The target is a DUF5640 domain-containing protein from Planococcaceae.

Target sequence: MKWMRVLPIVLLTFLLAACGDSQLNLEGEWDANGSDGVAGSFDFKNNDLLTMDFGAMKFSYEWEVKGNQLHIVDKKDGEVKRDYFYEIEQHDKENITLYELDEDGKRVEGATIKLSK

Starting minibinder: SLEELEEEAEEIVEEEDEDIEKLVDEYIKENGLPPTAYLRLFMVEMVLPALYQILMFIALREQAQNNQ

The predicted pose of the binder on its target:
Amino acid sequence: MKWMRVLPIVLLTFLLAACGDSQLNLEGEWDANGSDGVAGSFDFKNNDLLTMDFGAMKFSYEWEVKGNQLHIVDKKDGEVKRDYFYEIEQHDKENITLYELDEDGKRVEGATIKLSK
Amino acid sequence: SLEELEEEAEEIVEEEDEDIEKLVDEYIKENGLPPTAYLRLFMVEMVLPALYQILMFIALREQAQNNQ
Repeated sequence: MKWMRVLPIVLLTFLLAACGDSQLNLEGEWDANGSDGVAGSFDFKNNDLLTMDFGAMKFSYEWEVKGNQLHIVDKKDGEVKRDYFYEIEQHDKENITLYELDEDGKRVEGATIKLSK
Repeated sequence: SLEELEEEAEEIVEEEDEDIEKLVDEYIKENGLPPTAYLRLFMVEMVLPALYQILMFIALREQAQNNQ
């Protein structure tokens, strides 16, 4: 009955492989297009600095990724003034969708930012 | 002094930040715009520098009047 013991192990290994192969790499410059019509350029830098460039003005934020969530923070004098949470869906290396999250961590319907290279 | 006026304008902008957020939220609602955090962020960030410039203009004008 060697085959009966091997089959469960192979199935478990296959399931683990199917779940774990996503690479989240936000670093670099992206074209950002909101479902709201706001267009800009996001530059995620490796020192936790995010720059949003809207053409006439640029703004700086801190950013952090925990699991599948992006946390964007606007600080003044070391204190959080505003922050934003998004769920990250990476379609490929050059296309990501950010889904706005509410206070309960649920997606806000119709509220997205599409990042593309 | 100009330094004192600049500090006052910065303090006013900090204190008015919640009021600006309310005004932006009301504008979005009243004009049927998408109520997203990204649009709100964009509008708040565009208003704050303009408010600072307006306050600095008012302060400089008041200083010139008081020096006469």

Every structure and outcome here is computed rather than measured, with effects on binding judged from models of the complex.

## Step 1: Positions 42 and 48

We begin with F42→Y and L48→K in the binder's second helix, and the result is a better predicted binder. The tyrosine keeps the phenylalanine's contacts with target V38 and F54, and binder M46 now reaches F54 too. L48 only grazes target R82, whereas the lysine sits near the like charges of K81 and R82. That hardly looks helpful, but we cannot separate the two effects. Both mutations carry forward.

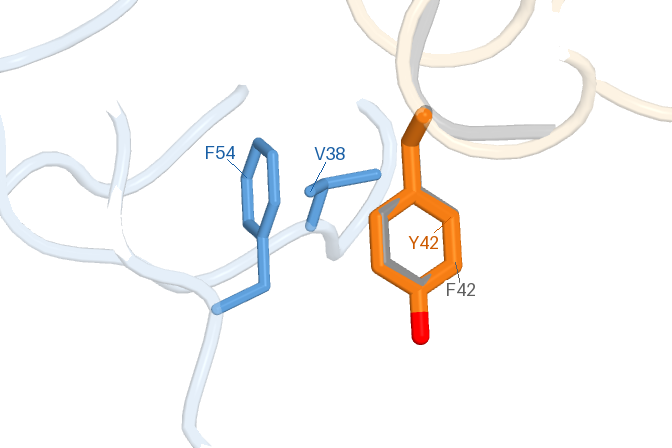
F42→Y beside target V38 and F54, with the old side chain gray, the new one orange and target residues blue. Here and below, any dashes link polar atoms that lie close in one sampled model; the text goes by what most predictions agree on, which may be fewer bonds.

## Step 2: Positions 37 and 45

With A37→E and E45→D, also in helix 2, the design underperforms the best design so far in silico. Residue 37 still lies against target Y84 and E100, but now brings a negative charge to E100, probably a repulsive pairing. The shorter D45 keeps its contact with target F59 and its hydrogen bond to Y61, while binder M46 loses target F54. We keep neither mutation.

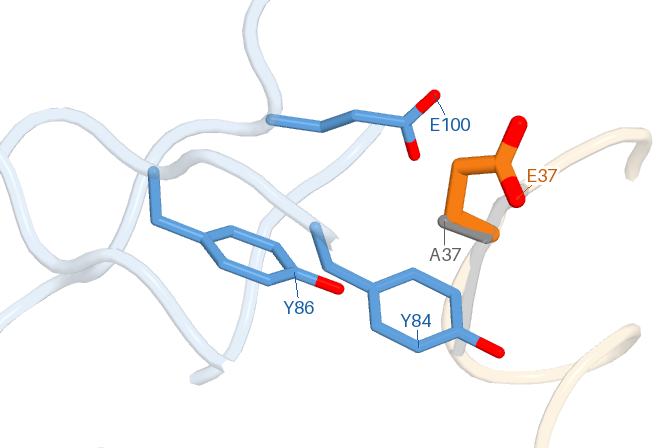
A37→E with target Y84, Y86 and E100.

## Step 3: Positions 34 and 39

Next come P34→D, in the loop between the helices, and L39→D, in helix 2. This is a far poorer predicted binder, with no reliable placement on the target. Both original residues rest against target D36, and the leucine also covers V38. Surrounding an aspartate with two more plausibly trades packing for repulsion.

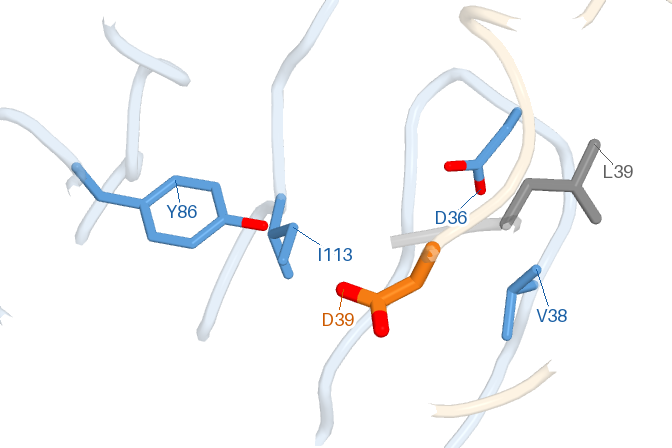
L39→D overlaid on the earlier design's pose, with target D36, V38, Y86 and I113.

## Step 4: Positions 39 and 46

L39→Q with M46→L makes a poorer predicted binder. The glutamine preserves the backbone hydrogen bond to target D36 but gives up V38. Further along helix 2, the methionine touches target F54, M57 and F59, while the shorter, branched leucine reaches only M57. Either loss of hydrophobic contact could be responsible.

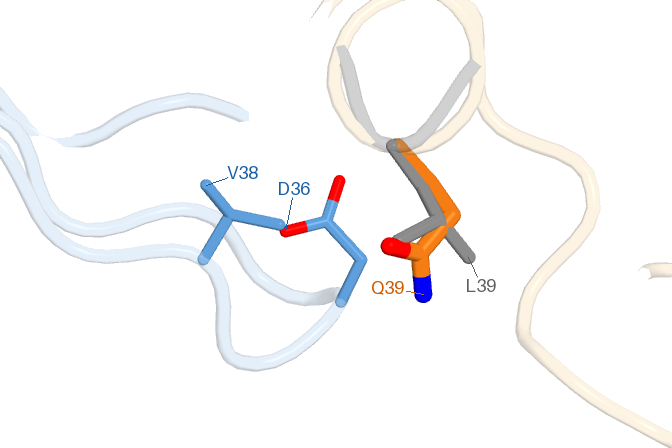
L39→Q next to target D36 and V38.

## Step 5: Positions 41 and 45

Now take L41→K and E45→R. The variant underperforms badly in silico, and its pose is too uncertain to read contacts from. In the best design so far, L41 nestles among target M52, F54, Y61 and Y84, and E45 hydrogen-bonds to Y61. Burying a lysine in that hydrophobic patch is likely costly, though the arginine may contribute too.

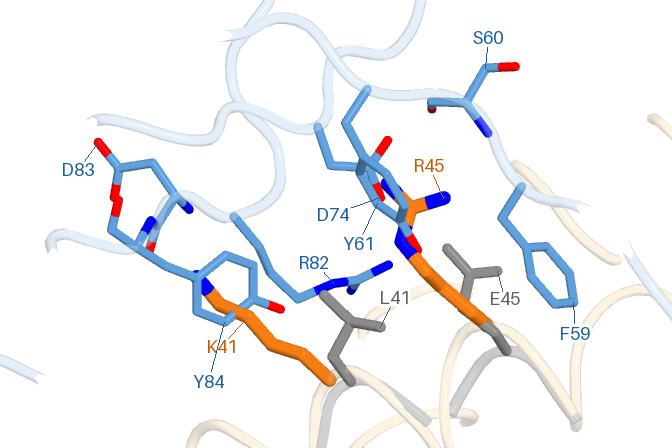
L41→K and E45→R superimposed on the earlier pose, near target residues including F59, Y61, D74 and Y84.

## Step 6: Positions 36 and 40

Pairing T36→H in the loop with R40→D in helix 2 gives a much poorer predicted binder, without a dependable pose. The binder's threonine hydrogen-bonds to target D36 and touches A111, a fit that a bulky ring might spoil. R40 only brushes target R82, so its contacts explain little.

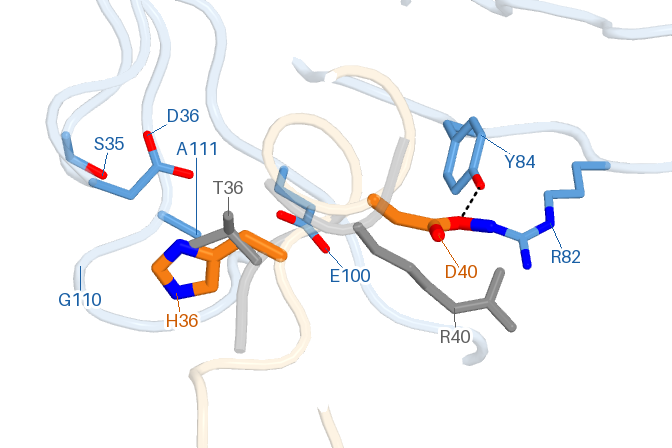
T36→H and R40→D, with target residues including D36, R82 and A111.

## Step 7: Positions 40 and 44

R40→Y and V44→D together underperform in silico. Both original side chains just skim target R82. The tyrosine finds no lasting partner, while the aspartate forms a salt bridge with R82. Meanwhile, helix 1 loses ground: binder D17 loses its own bridge to R82, E21 stops packing against that arginine, and E14 slips off target K76. The new salt bridge may simply compete with an existing one.

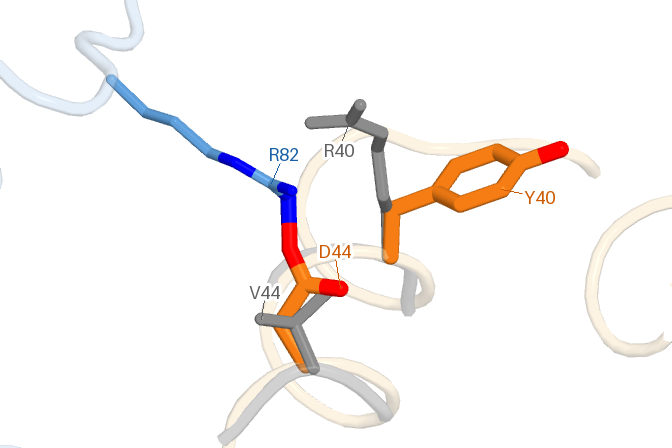
R40→Y and V44→D around target R82.

## Step 8: Positions 34 and 41

The design carrying P34→Q and L41→I is a poorer predicted binder. Where proline only touches target D36, glutamine adds hydrogen bonds to S35 and the backbones of D36 and G110. Binder Y38 also picks up target A32. But isoleucine, branching closer to the backbone than leucine, holds only target M52 and Y84 and loses F54 and Y61. Perhaps the polar gains cannot repay the lost packing, or the loop misses proline's rigidity.

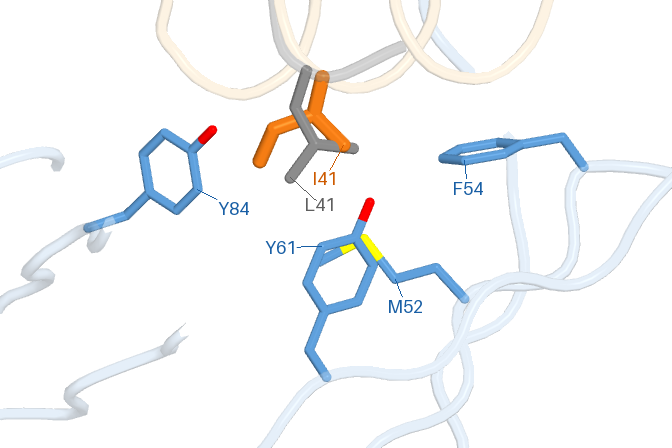
L41→I among target M52, F54, Y61 and Y84.

## Step 9: Positions 37 and 44

With A37→K and V44→I, the variant outperforms the best design so far in silico. The lysine retains alanine's contacts with target Y84 and E100, including the backbone hydrogen bond to E100. Its positive charge should suit that neighborhood, although no salt bridge appears. The larger I44 settles against target R82, which valine hardly reaches, while binder E21 stops packing there. Either mutation could supply the gain, and we keep both.

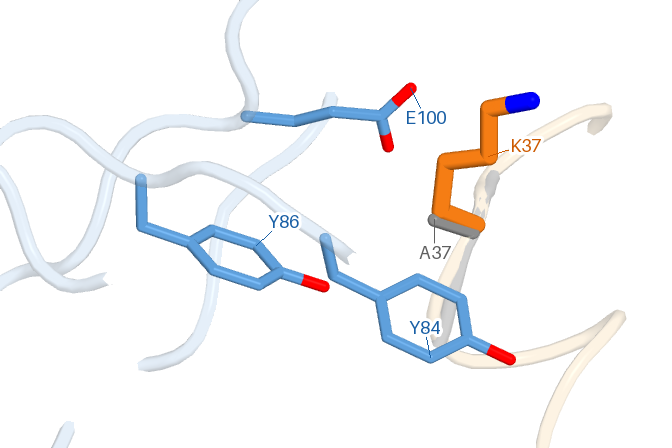
A37→K with target Y84, Y86 and E100.

## Step 10: Positions 38 and 49

Y38→F and P49→T yield a better predicted binder. Phenylalanine occupies the same pocket as tyrosine, formed by target G34, D36, V38, F42, F54 and I113, and may benefit from having no hydroxyl to bury. Threonine touches target M57 as proline does, and might let helix 2 run more regularly.

Elsewhere, binder Y42 gains target M57 and E21 regains R82, while L41 loses F54 and M46 loses F59. This reshuffling offers no clear explanation. Both mutations join the best design so far.

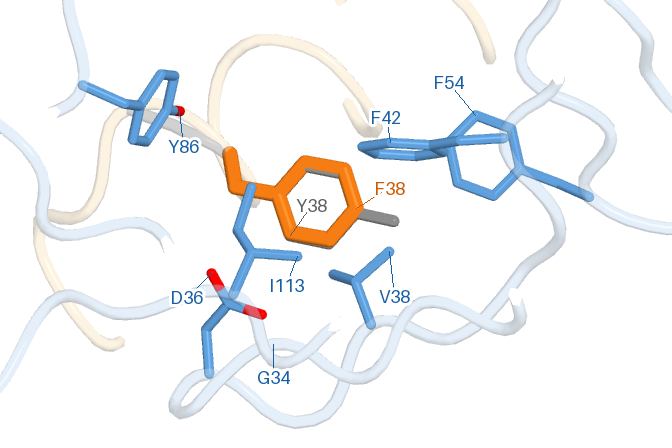
Y38→F in the pocket including target V38, F42, F54 and I113.

## Step 11: Positions 48 and 53

After K48→Q and Q53→A, the design performs about the same in silico. Glutamine removes a positive charge near target K81 and R82, while position 53 has no persistent contact either way. Binder E14 and E21 stop packing on target K76 and R82, respectively. Relieving the apparent repulsion brings no net benefit here, so the best design so far stands.

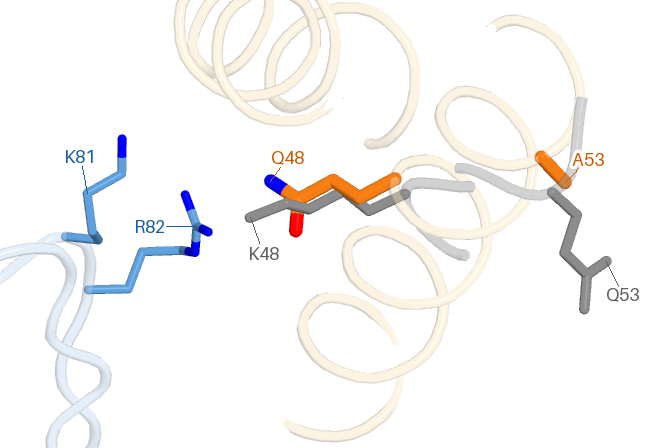
K48→Q and Q53→A, shown with target K81 and R82.

## Step 12: Positions 17 and 44

Combining D17→W in helix 1 with I44→G in helix 2 produces a far poorer predicted binder. The aspartate forms salt bridges with target K81 and R82, whereas tryptophan merely leans on R82. Glycine gives up isoleucine's contact with R82 and may also destabilize the helix. Both helices thus seem to loosen their hold on this basic patch.

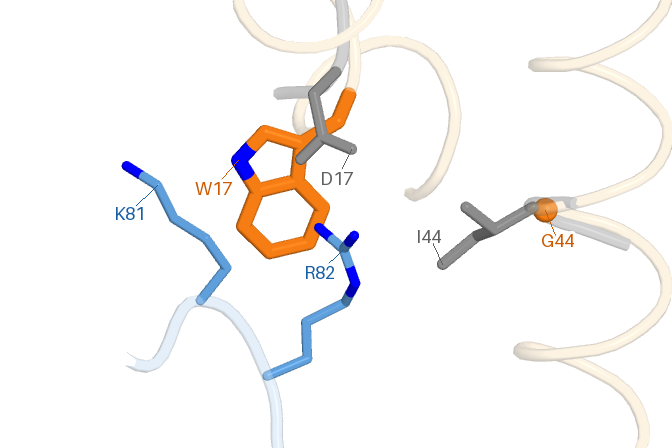
D17→W and I44→G with target K81 and R82.

## Step 13: Positions 38 and 45

F38→I with E45→K underperforms by a wide margin in silico. Isoleucine touches target F42, M52 and I113, but abandons the ring's contacts with G34, D36, V38 and F54. The lysine gains a salt bridge to target D74 and loses the hydrogen bond to Y61. Nearby, binder L41 loses target M52 and Y42 loses V38, though each finds another partner. A poorly filled pocket may well outweigh the improved charge pairing.

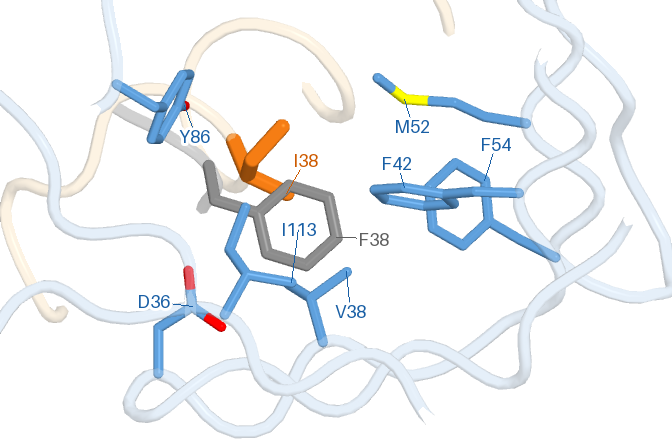
F38→I among target residues including V38, F42, M52, F54 and I113.

## Step 14: Positions 37 and 39

K37→D and L39→E give us a poorer predicted binder. Both backbone hydrogen bonds survive, but D37 now sits near target E100 and E39 near target D36, putting acid beside acid twice. Position 39 also loses target V38, and binder P34 and F38 lose D36. Repulsion and reduced packing are both plausible causes.

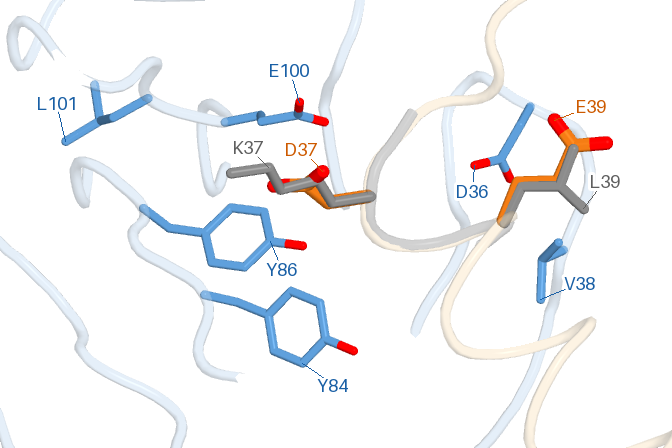
K37→D and L39→E near target residues including D36, V38, Y84 and E100.

## Step 15: Positions 21 and 37

Reversing two charges, with E21→K and K37→E, makes the design underperform in silico. In helix 1, the glutamate's salt bridge to target R82 gives way to a glancing contact. Residue 37 keeps its packing but again faces target E100 with a like charge. Every variant with an acid here has fallen behind, which suggests a mismatch, although each carries a second mutation.

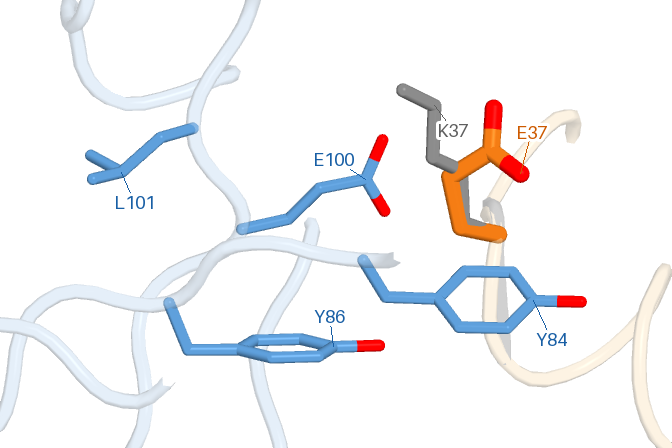
K37→E with target Y84, Y86, E100 and L101.

## Step 16: Positions 14 and 21

E14→D and E21→V, both in helix 1, leave an equally good predicted binder, near enough. Residue 14 stays against target K76 and switches its salt bridge from K81 to K76. Valine loses the bridge to target R82, so that interaction looks dispensable in this setting. Neither mutation is adopted.

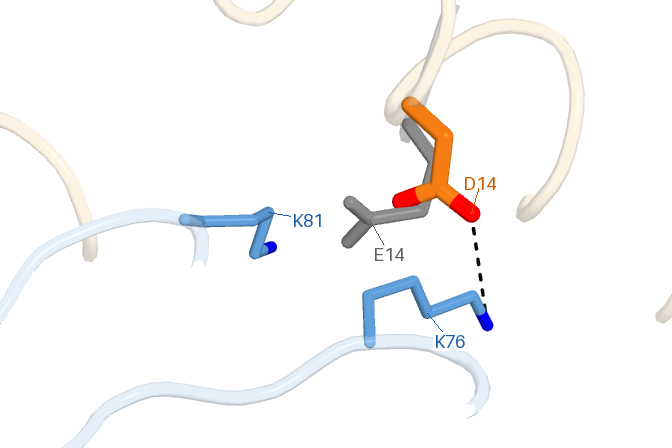
E14→D beside target K76 and K81.

## Step 17: Positions 14 and 40

When E14→D is paired with R40→K, the design roughly matches the best design so far in silico. The aspartate again bridges to target K76 in place of K81. R40 lies near the like charge of target R82, whereas the lysine makes no consistent contact. These conservative mutations appear tolerated, but we keep neither.

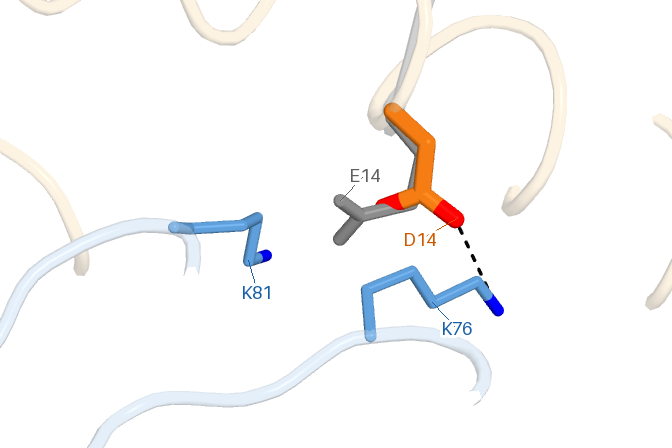
E14→D with target K76 and K81.

## What the predictions favor

The best design overall comes from step 10 and carries A37→K, Y38→F, F42→Y, V44→I, L48→K and P49→T. It is a far better predicted binder than the start, with a confidently modelled interface.

Final sequence: SLEELEEEAEEIVEEEDEDIEKLVDEYIKENGLPPTKFLRLYMIEMVKTALYQILMFIALREQAQNNQ

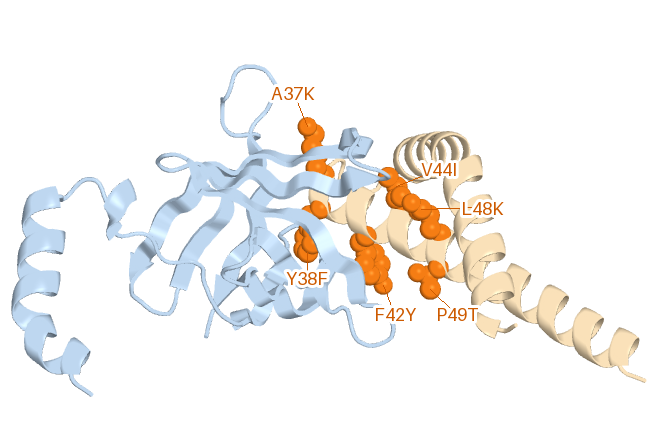
The final complex, with the target pale blue, the binder pale orange and side chains that differ from the start as orange spheres.

Because mutations come in pairs, the preferences at individual positions are inferences. The predictions favor a hydrophobic core on helix 2: an aromatic ring at binder position 38, in the pocket around target F42 and I113, and leucines at 39 and 41. Binder Y42, M46 and T49 extend this surface toward target M57.

Around that core, they favor binder P34 and T36 against target D36, lysine at 37 beside target E100, and glutamate at 45 hydrogen-bonding to target Y61. The target's K76, K81 and R82 suit acids on helix 1, particularly D17, with binder I44 packing against R82. Binder position 21 and the peripheral 48 and 53 look more forgiving.

They disfavor acids facing target D36 or E100, charge at binder position 41, and substitutions that thin out the hydrophobic packing. An extra salt bridge or hydrogen bond does not appear to compensate when established contacts are lost.